# A nanobody against acyl carrier protein

The nanobody covered a largely helical face of acyl carrier protein from Gammaproteobacteria, together with a neighboring loop. Leucine, valine and alanine side chains made the middle of this surface hydrophobic, while acidic residues lay around its rim. Structures were modelled rather than measured, and computation likewise decided whether a mutation helped, hurt or left binding unchanged.

Target sequence: MNYSEEIKAYICKELAPDVSPEILPNDCNLLKTGVIDSLSLVRLVAWLENEYDIPTGDLEIAPADFSSVISINEFINKHSAVMA

Starting nanobody: QVQLVESGGRLVQTGGSLRLSCAASGDVSSIYLEGWFRQAPGKEREFVAAIARSDGSTYYADSVAGRFTISRDNAKNTVALQMNSLKPEDTAIYYCAALTQNSRGLYSLYWGQGTQVTVSS

Structure prediction before any mutation:
């Protein structure tokens, strides 16, 4: 499944309101460019758990998993109970 | 592994005050960020407040800024949320959360079981 539109919408509305979804590339490194910071990472993980039923308490999450919209989408597809 | 136990939730009247506490145990040295989220019936879990382990910086949702204060007691490994000027809209289950980072740089997010806060008119 491709969740990129939902991921961008959340990031740009809730975490980085100065960034428009139209200009955010799917491969943009979110942590290195400063689009998200460590608090935003907590909020994003909490949102993913709630929206996609991912049991994040059982997982170790690499910084690379949140490095881009593409990486987050791959994380969702790998760990979501819906698409196993 | 980190365990989180919330306490202090109860029924209070509008305009009242309440203090929540979250006790952390286990591998507490790995905690990077601690905070509080809340979930009202029929709503998604929302961010309330956070405190960073490294420098003690605090962060608040706009809906609670100026009314709630997060603080940390390093000696007791507890985080508290002081809630003042409570409104019926603050009624929710309040969850403590901790973000940890291990020696490999991997993150984990832990949640407590939740404590119910009810604000009556």
């Amino acid at each position: 499944m491709n969740y990129s539109e939902e991921i961008k919408a959340y990031i740009c509305k809730e975490l980085a309101p100065d960034v428009s979804p139209e200009i955010l590339p799917n491969d943009c490194n979110l942590l290195k460019t400063g689009v998200i910071d460590s608090l935003s990472l907590v909020r994003l993980v909490a949102w993913l758990e709630n929206e996609y039923d991912i049991p994040t308490g059982d997982l170790e999450i690499a910084p690379a998993d949140f490095s881009s919209v593409i990486s987050i989408n791959e994380f969702i597809n790998k760990h979501s109970a819906v698409m196993a | 592994q980190v365990q989180l136990v919330e306490s202090g939730g109860r029924l209070v009247q509008t305009g009242g005050s309440l203090r929540l506490s979250c006790a952390a145990s286990g591998d507490v040295s790995s905690i990077y960020l601690e905070g509080w989220f809340r979930q009202a019936p029929g709503k998604e879990r929302e961010f309330v407040a956070a405190i960073a382990r490294s420098d003690g910086s605090t962060y608040y949702a706009d809906s609670v800024a100026g009314r709630f204060t997060i603080s940390r007691d390093n000696a007791k490994n507890t985080v508290a949320l002081q809630m003042n000027s409570l409104k019926p809209e603050d009624t929710a289950i309040y969850y403590c959360a901790a973000l940890t980072q291990n020696s490999r740089g991997l993150y984990s997010l832990y949640w407590g079981q939740g404590t119910q806060v009810t604000v009556s008119s």

Residues are numbered sequentially along each chain, not by an antibody scheme. At the start, the nanobody's CDR1 and CDR2 loops lay near target Ser38 and Leu39, its framework covered the helix around target Val42 and Ala46, and CDR3 reached the target loop from Leu59 to Ala62. Every mutation was made in the nanobody and compared with the baseline, the best design up to that point.

## 1. Ser108 to Asn

Changing Ser108 to Asn in CDR3 left predicted binding about the same. The serine had hydrogen-bonded to the backbone of target Leu59, whereas asparagine only grazed Leu59 and Glu60. That bond therefore seemed to contribute little. The baseline kept serine.

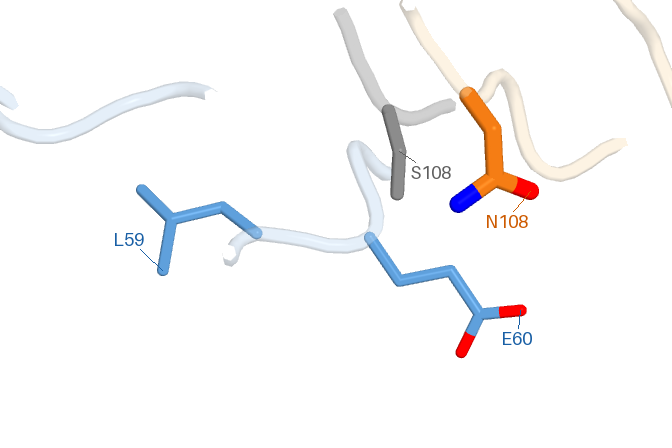
Ser108 to Asn beside target Leu59 and Glu60, with the old side chain in gray, the new one in orange and target residues in blue. These views use one predicted model apiece and draw its polar contacts as dashes; the discussion ignores those that don't recur across predictions.

## 2. Tyr32 to Arg and Ser108 to Asp

Tyr32 to Arg in CDR1, combined with Ser108 to Asp, ranked worse. The original residues had contacted target Ser38 and the Leu59 backbone, respectively, and the variant could not be placed reliably. Aspartate may have been repelled by target Glu60, but either mutation could have been responsible. Neither was kept.

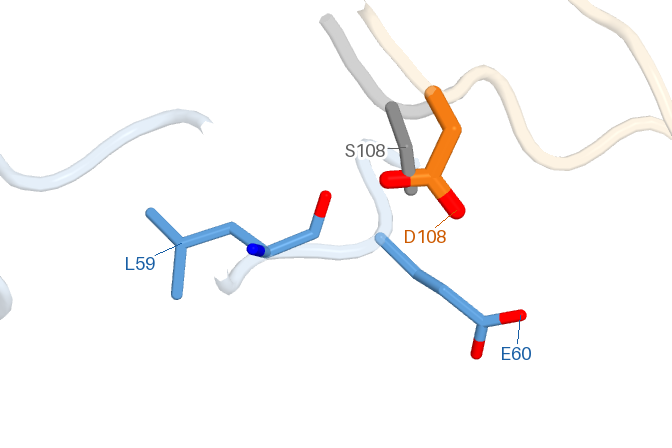
Ser108 to Asp, shown with target Leu59 and Glu60.

## 3. Tyr107 to Asn

With Tyr107 to Asn in CDR3, the nanobody was far less likely to bind, by the model. Tyrosine had rested against target Leu41 and Pro63 while its backbone hydrogen-bonded to that of Ile61. The variant's position was uncertain, but a small polar side chain probably could not replace the ring's hydrophobic packing. Tyrosine stayed.

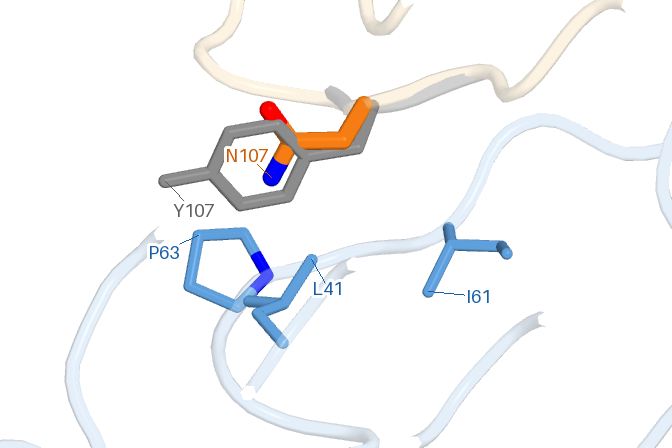
Tyr107 to Asn near target Leu41, Ile61 and Pro63, with the variant overlaid on the earlier design's pose.

## 4. Leu99 to Thr

Leu99 to Thr, also in CDR3, gave a predicted loss. Leucine had packed against target Val42, and no dependable binding geometry emerged with threonine. Being shorter and more polar, it presumably covered the hydrophobic helix less well. The mutation was dropped.

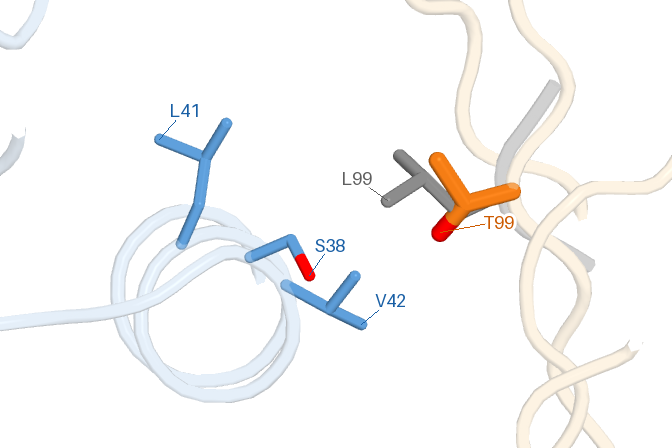
Leu99 to Thr facing target Ser38, Leu41 and Val42.

## 5. Leu99 to Met

Leu99 to Met was predicted to stabilize the complex. Methionine kept the contact with target Val42 and extended to Leu41, while nanobody Leu109 picked up target Ala46. A long, flexible, nonpolar side chain appeared to suit the patch in this design, which became the baseline.

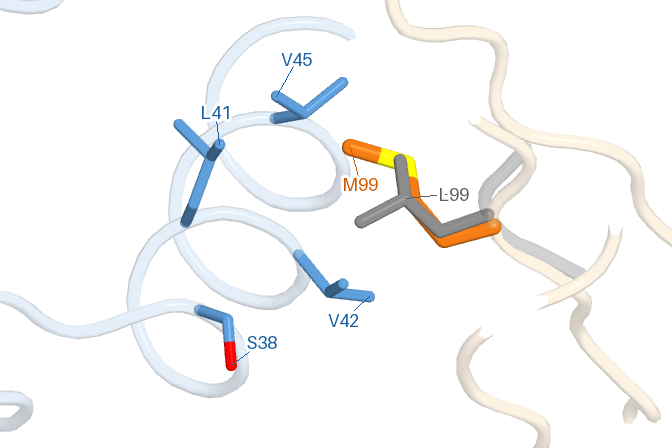
Leu99 to Met among target Ser38, Leu41, Val42 and Val45.

## 6. Tyr107 to Phe and Leu109 to Tyr

A large predicted loss followed when Tyr107 to Phe was paired with Leu109 to Tyr in CDR3. Tyr107 had lain against target Leu41, Ile61 and Pro63, and Leu109 against Val45 and Ala46. The model did not settle on an arrangement for the variant. Crowding at 109 was plausible, though the missing hydroxyl at 107 could also have mattered. Both were discarded.

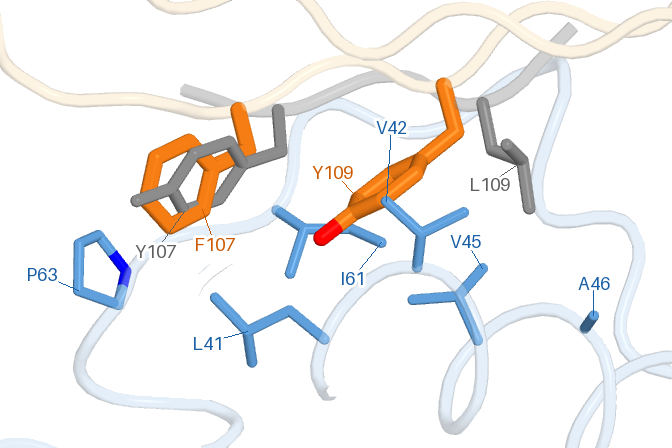
Tyr107 to Phe and Leu109 to Tyr, with target Leu41, Val42, Val45, Ala46, Ile61 and Pro63.

## 7. Leu109 to Ser

Leu109 to Ser ranked far worse. Leucine had covered target Val45 and Ala46, and with serine the docking was unreliable. A small hydroxyl-bearing residue likely left this nonpolar stretch of helix without a partner, so leucine remained.

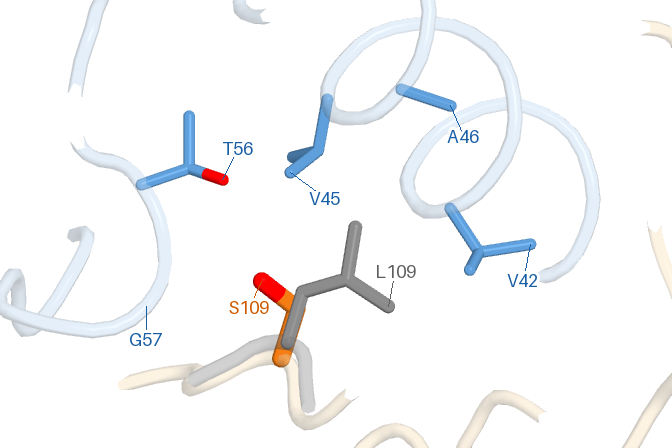
Leu109 to Ser near target Val42, Val45, Ala46, Thr56 and Gly57.

## 8. Leu33 to Ile

In CDR1, Leu33 to Ile made no clear difference to the ranking. Leucine had touched target Val42 in the baseline, and isoleucine touched both Val42 and Leu39. The two isomers seemed to offer comparable hydrophobic cover despite the added contact. The baseline was unchanged.

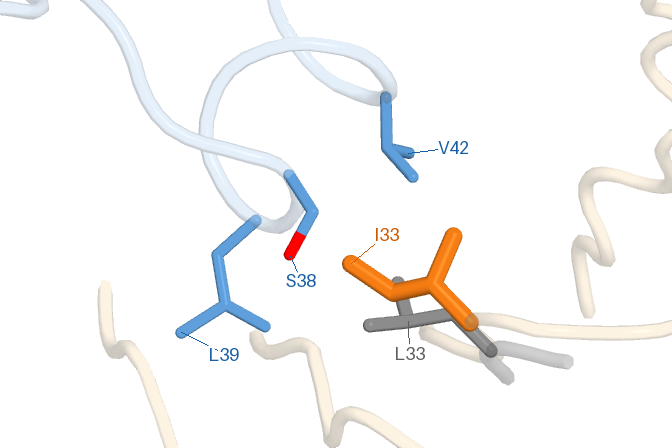
Leu33 to Ile alongside target Ser38, Leu39 and Val42.

## 9. Leu106 to Asp and Leu109 to Trp

Together, Leu106 to Asp and Leu109 to Trp in CDR3 were predicted to destabilize the complex greatly. Leu106 had packed against target Glu60 and Ala62, and Leu109 against Val45 and Ala46; the new contacts could not be trusted. Aspartate may have put like charges together, and tryptophan may have been too bulky, but the effects could not be separated. Both leucines were retained.

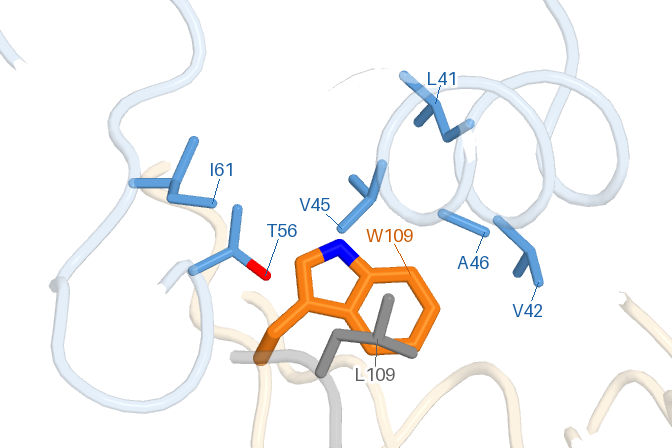
Leu109 to Trp, with target Leu41, Val42, Val45, Ala46, Thr56 and Ile61.

## 10. Tyr59 to Phe

Predicted binding held steady with Tyr59 to Phe in CDR2. Either ring leaned on target Leu39, suggesting that the tyrosine hydroxyl added little. The mutation was not adopted.

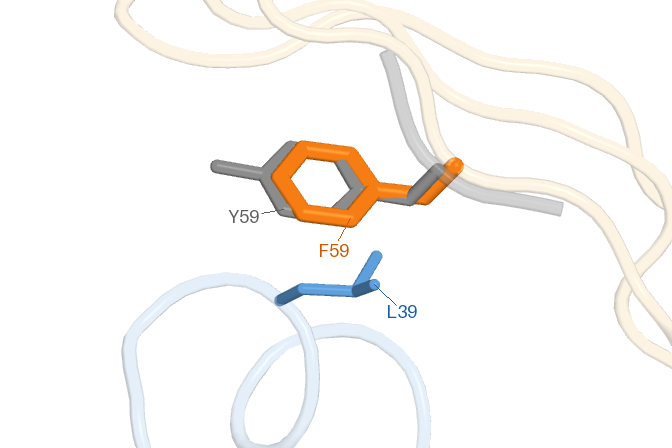
Tyr59 to Phe next to target Leu39.

## 11. Leu33 to Val and Tyr59 to Arg

Leu33 to Val with Tyr59 to Arg produced a predicted gain. Where leucine had met target Val42, valine also met Ser38 and Leu39. Arginine preserved the packing on Leu39 and added a salt bridge to target Asp37, pairing its positive charge with the acidic rim.

Elsewhere, nanobody Arg45 formed a salt bridge with target Glu49, and nanobody Ala52 reached Leu39. Framework Phe37 lost contact with target Val42 and Arg43, as did framework Phe47 with Leu39. This step alone could not apportion the credit, and both mutations entered the baseline.

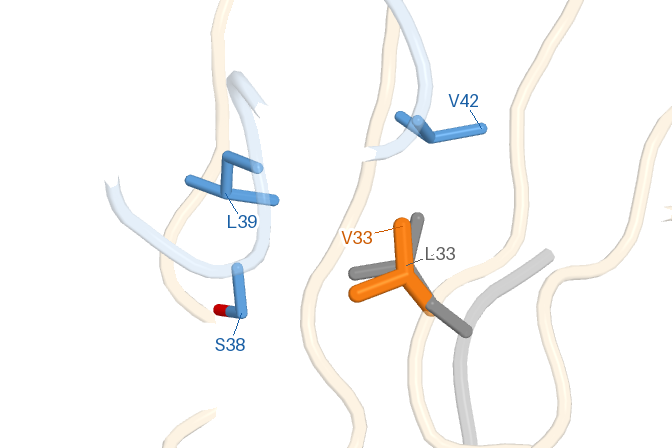
Leu33 to Val beside target Ser38, Leu39 and Val42.

## 12. Ser108 to Thr

Ser108 to Thr ranked level with the baseline. Although threonine also carries a hydroxyl, it lost the hydrogen bond to the target's Leu59 backbone and only brushed Leu59 and Glu60. As with asparagine, the bond appeared dispensable. Serine was left in place.

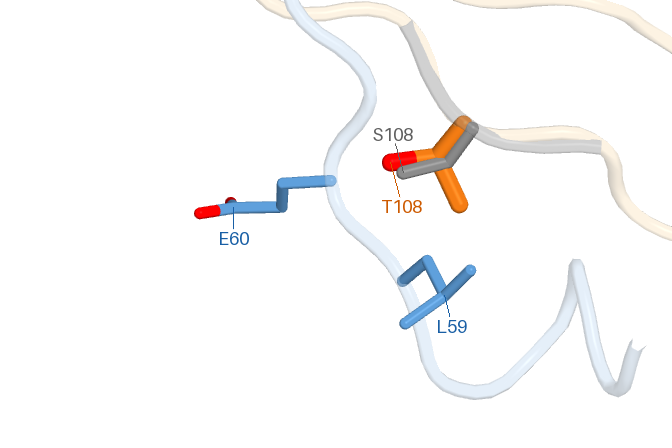
Ser108 to Thr by target Leu59 and Glu60.

## 13. Ala52 to Asp

After Ala52 to Asp in CDR2, the nanobody was about as likely to bind, by the model. Aspartate retained alanine's contact with target Leu39 and added a hydrogen bond to Ser38. The cost of bringing a carboxylate into the interface may have offset that bond. Alanine stayed.

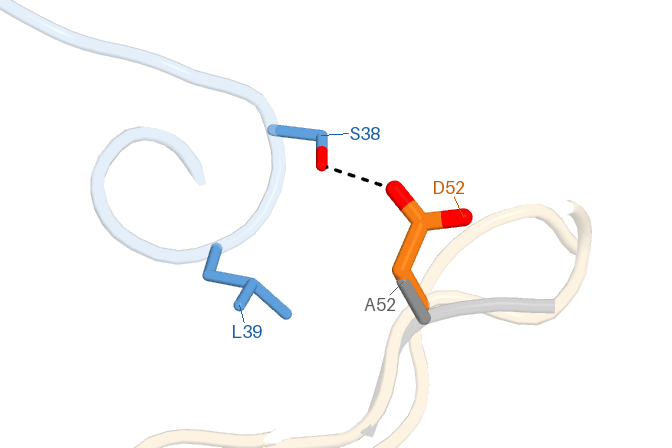
Ala52 to Asp with target Ser38 and Leu39.

## 14. Ile51 to Asn

Ile51 to Asn in CDR2 brought neither a predicted gain nor a loss. Both side chains had only marginal contact with target Leu39, which probably explained the tolerance. Nanobody Val33 slipped off Leu39 at no evident cost. The baseline stood.

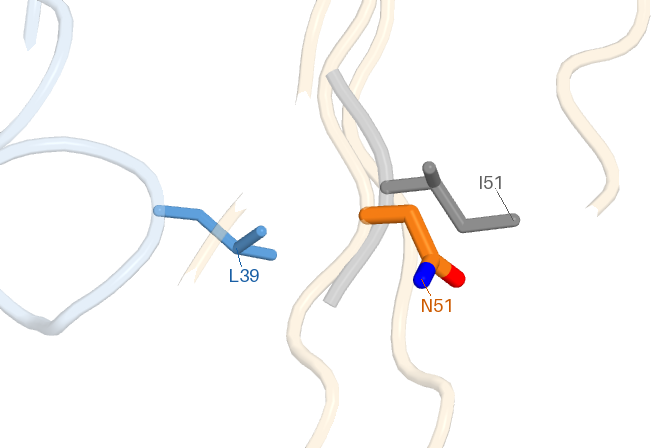
Ile51 to Asn near target Leu39.

## 15. Arg59 to Tyr

Arg59 to Tyr, which restored the starting residue, was predicted to destabilize the complex. Tyrosine still packed against target Leu39, but the salt bridge to Asp37 disappeared, along with the contact between nanobody Val33 and target Ser38. This single mutation showed that arginine contributed in the model, most likely through its charge. Arginine was kept.

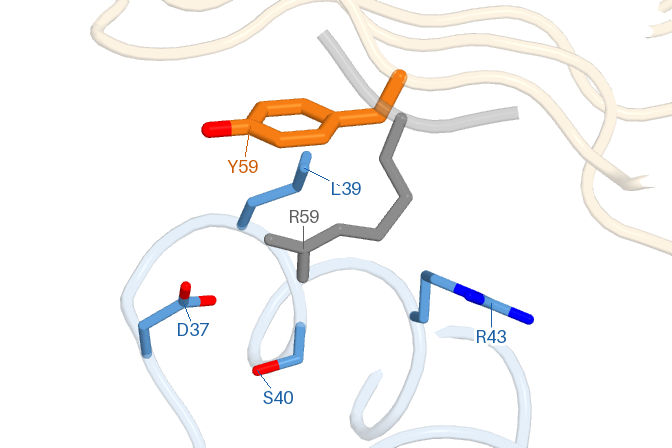
Arg59 to Tyr, shown with target Asp37, Leu39, Ser40 and Arg43.

## 16. Met99 to Leu

Met99 to Leu, another return to a starting residue, ranked better and became the baseline. Both side chains packed against target Leu41, Val42 and Val45, and nanobody Val33 lost its contact with Leu39, so the contacts did not explain the gain. Methionine had been preferred before Val33 and Arg59 arrived, suggesting that the better fit at 99 depended on the rest of the interface.

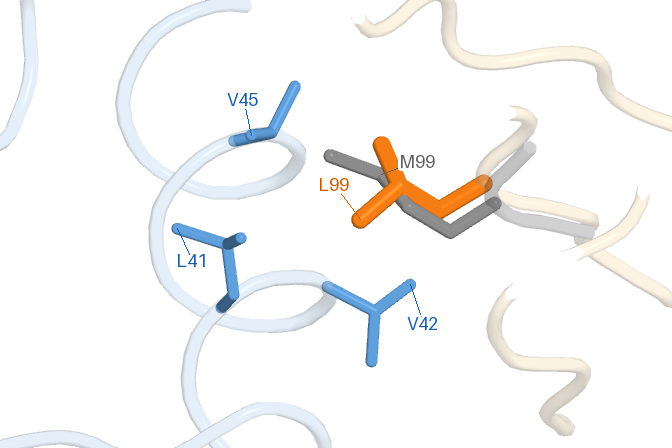
Met99 to Leu against target Leu41, Val42 and Val45.

## 17. Leu99 to Ala

Leu99 to Ala led to a large predicted loss. Alanine still touched target Val42 but no longer reached Leu41 or Val45. New contacts of nanobody Val33 with target Leu39, and of nanobody Tyr107 with target Ile61, did not compensate. Like the threonine result, this pointed to a need for a sizeable hydrophobic side chain. Leucine was retained.

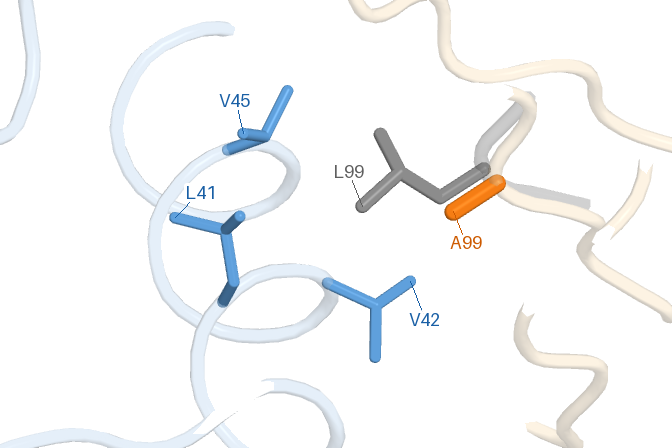
Leu99 to Ala opposite target Leu41, Val42 and Val45.

## 18. Ser57 to Leu

The ranking was essentially unmoved by Ser57 to Leu in CDR2. Serine had only skimmed target Leu39, and leucine did no more. The position seemed too peripheral for extra hydrophobic bulk to help, and serine stayed.

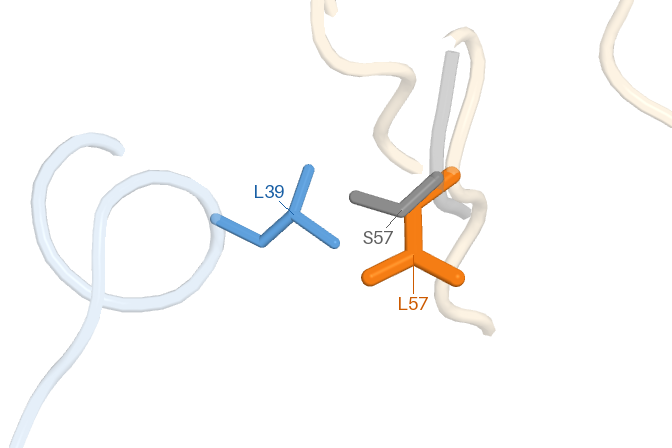
Ser57 to Leu near target Leu39.

## 19. Ala52 to Tyr

Ala52 to Tyr made the nanobody much less likely to bind, by the model. Alanine had simply touched target Leu39. Tyrosine packed against Ser38 and Leu39 and hydrogen-bonded to Asp37 and the Leu39 backbone, while nanobody Tyr107 gained target Ile61. These added contacts did not account for the loss. Since the smaller aspartate had been tolerated, the ring may have been too large for the site. It was not carried forward.

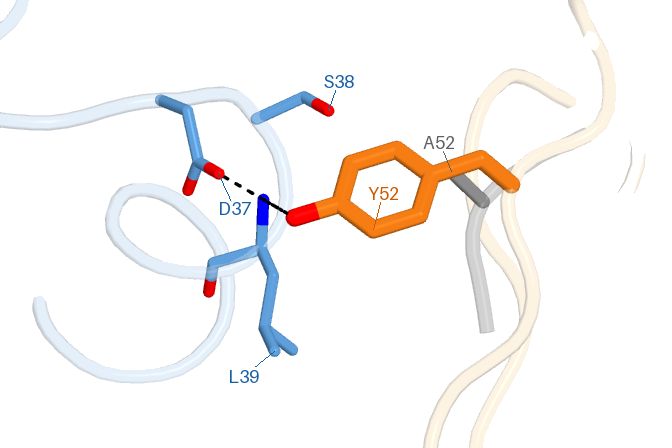
Ala52 to Tyr among target Asp37, Ser38 and Leu39.

## The resulting design

The best design came from step 16. It differed from the start only by Leu33 to Val and Tyr59 to Arg, yet ranked far better. Its interface was predicted with moderate confidence.

Final nanobody: QVQLVESGGRLVQTGGSLRLSCAASGDVSSIYVEGWFRQAPGKEREFVAAIARSDGSTRYADSVAGRFTISRDNAKNTVALQMNSLKPEDTAIYYCAALTQNSRGLYSLYWGQGTQVTVSS

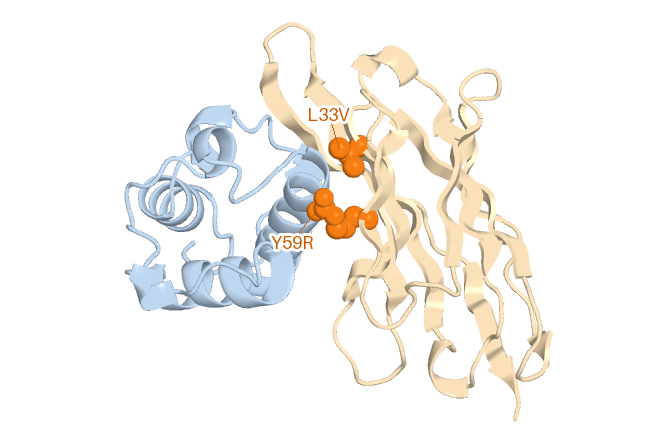
The whole final complex, with the target in pale blue, the nanobody in pale orange and the side chains that differ from the start as orange spheres.

## What the target wants from a binder

The predictions favored hydrophobic CDR3 side chains over the target's nonpolar center. Nanobody position 99 needed leucine or methionine to cover target Leu41, Val42 and Val45, with leucine preferred in the final setting. Tyrosine suited position 107, against target Leu41, Pro63 and Phe66, and leucine suited 109, against Val45 and Ala46. Framework Phe37 and Trp111 added to this cover but were not varied.

At the acidic rim, the predictions favored positive charge, most clearly nanobody Arg59 opposite target Asp37. Nanobody Arg45 and Arg104 also paired with target Glu49 and Glu60, respectively, though neither was tested. Position 33 accommodated aliphatic residues, and positions 51, 57 and 108 tolerated the single mutations tried without improving.

The mutations to avoid, by the model, were small or polar residues at 99, 107 or 109, and a large ring at 52. Aromatics at 109 and aspartate near target Glu60 were also suspect, but appeared only in paired mutations. An extra hydrogen bond or contact was not by itself enough for a predicted gain.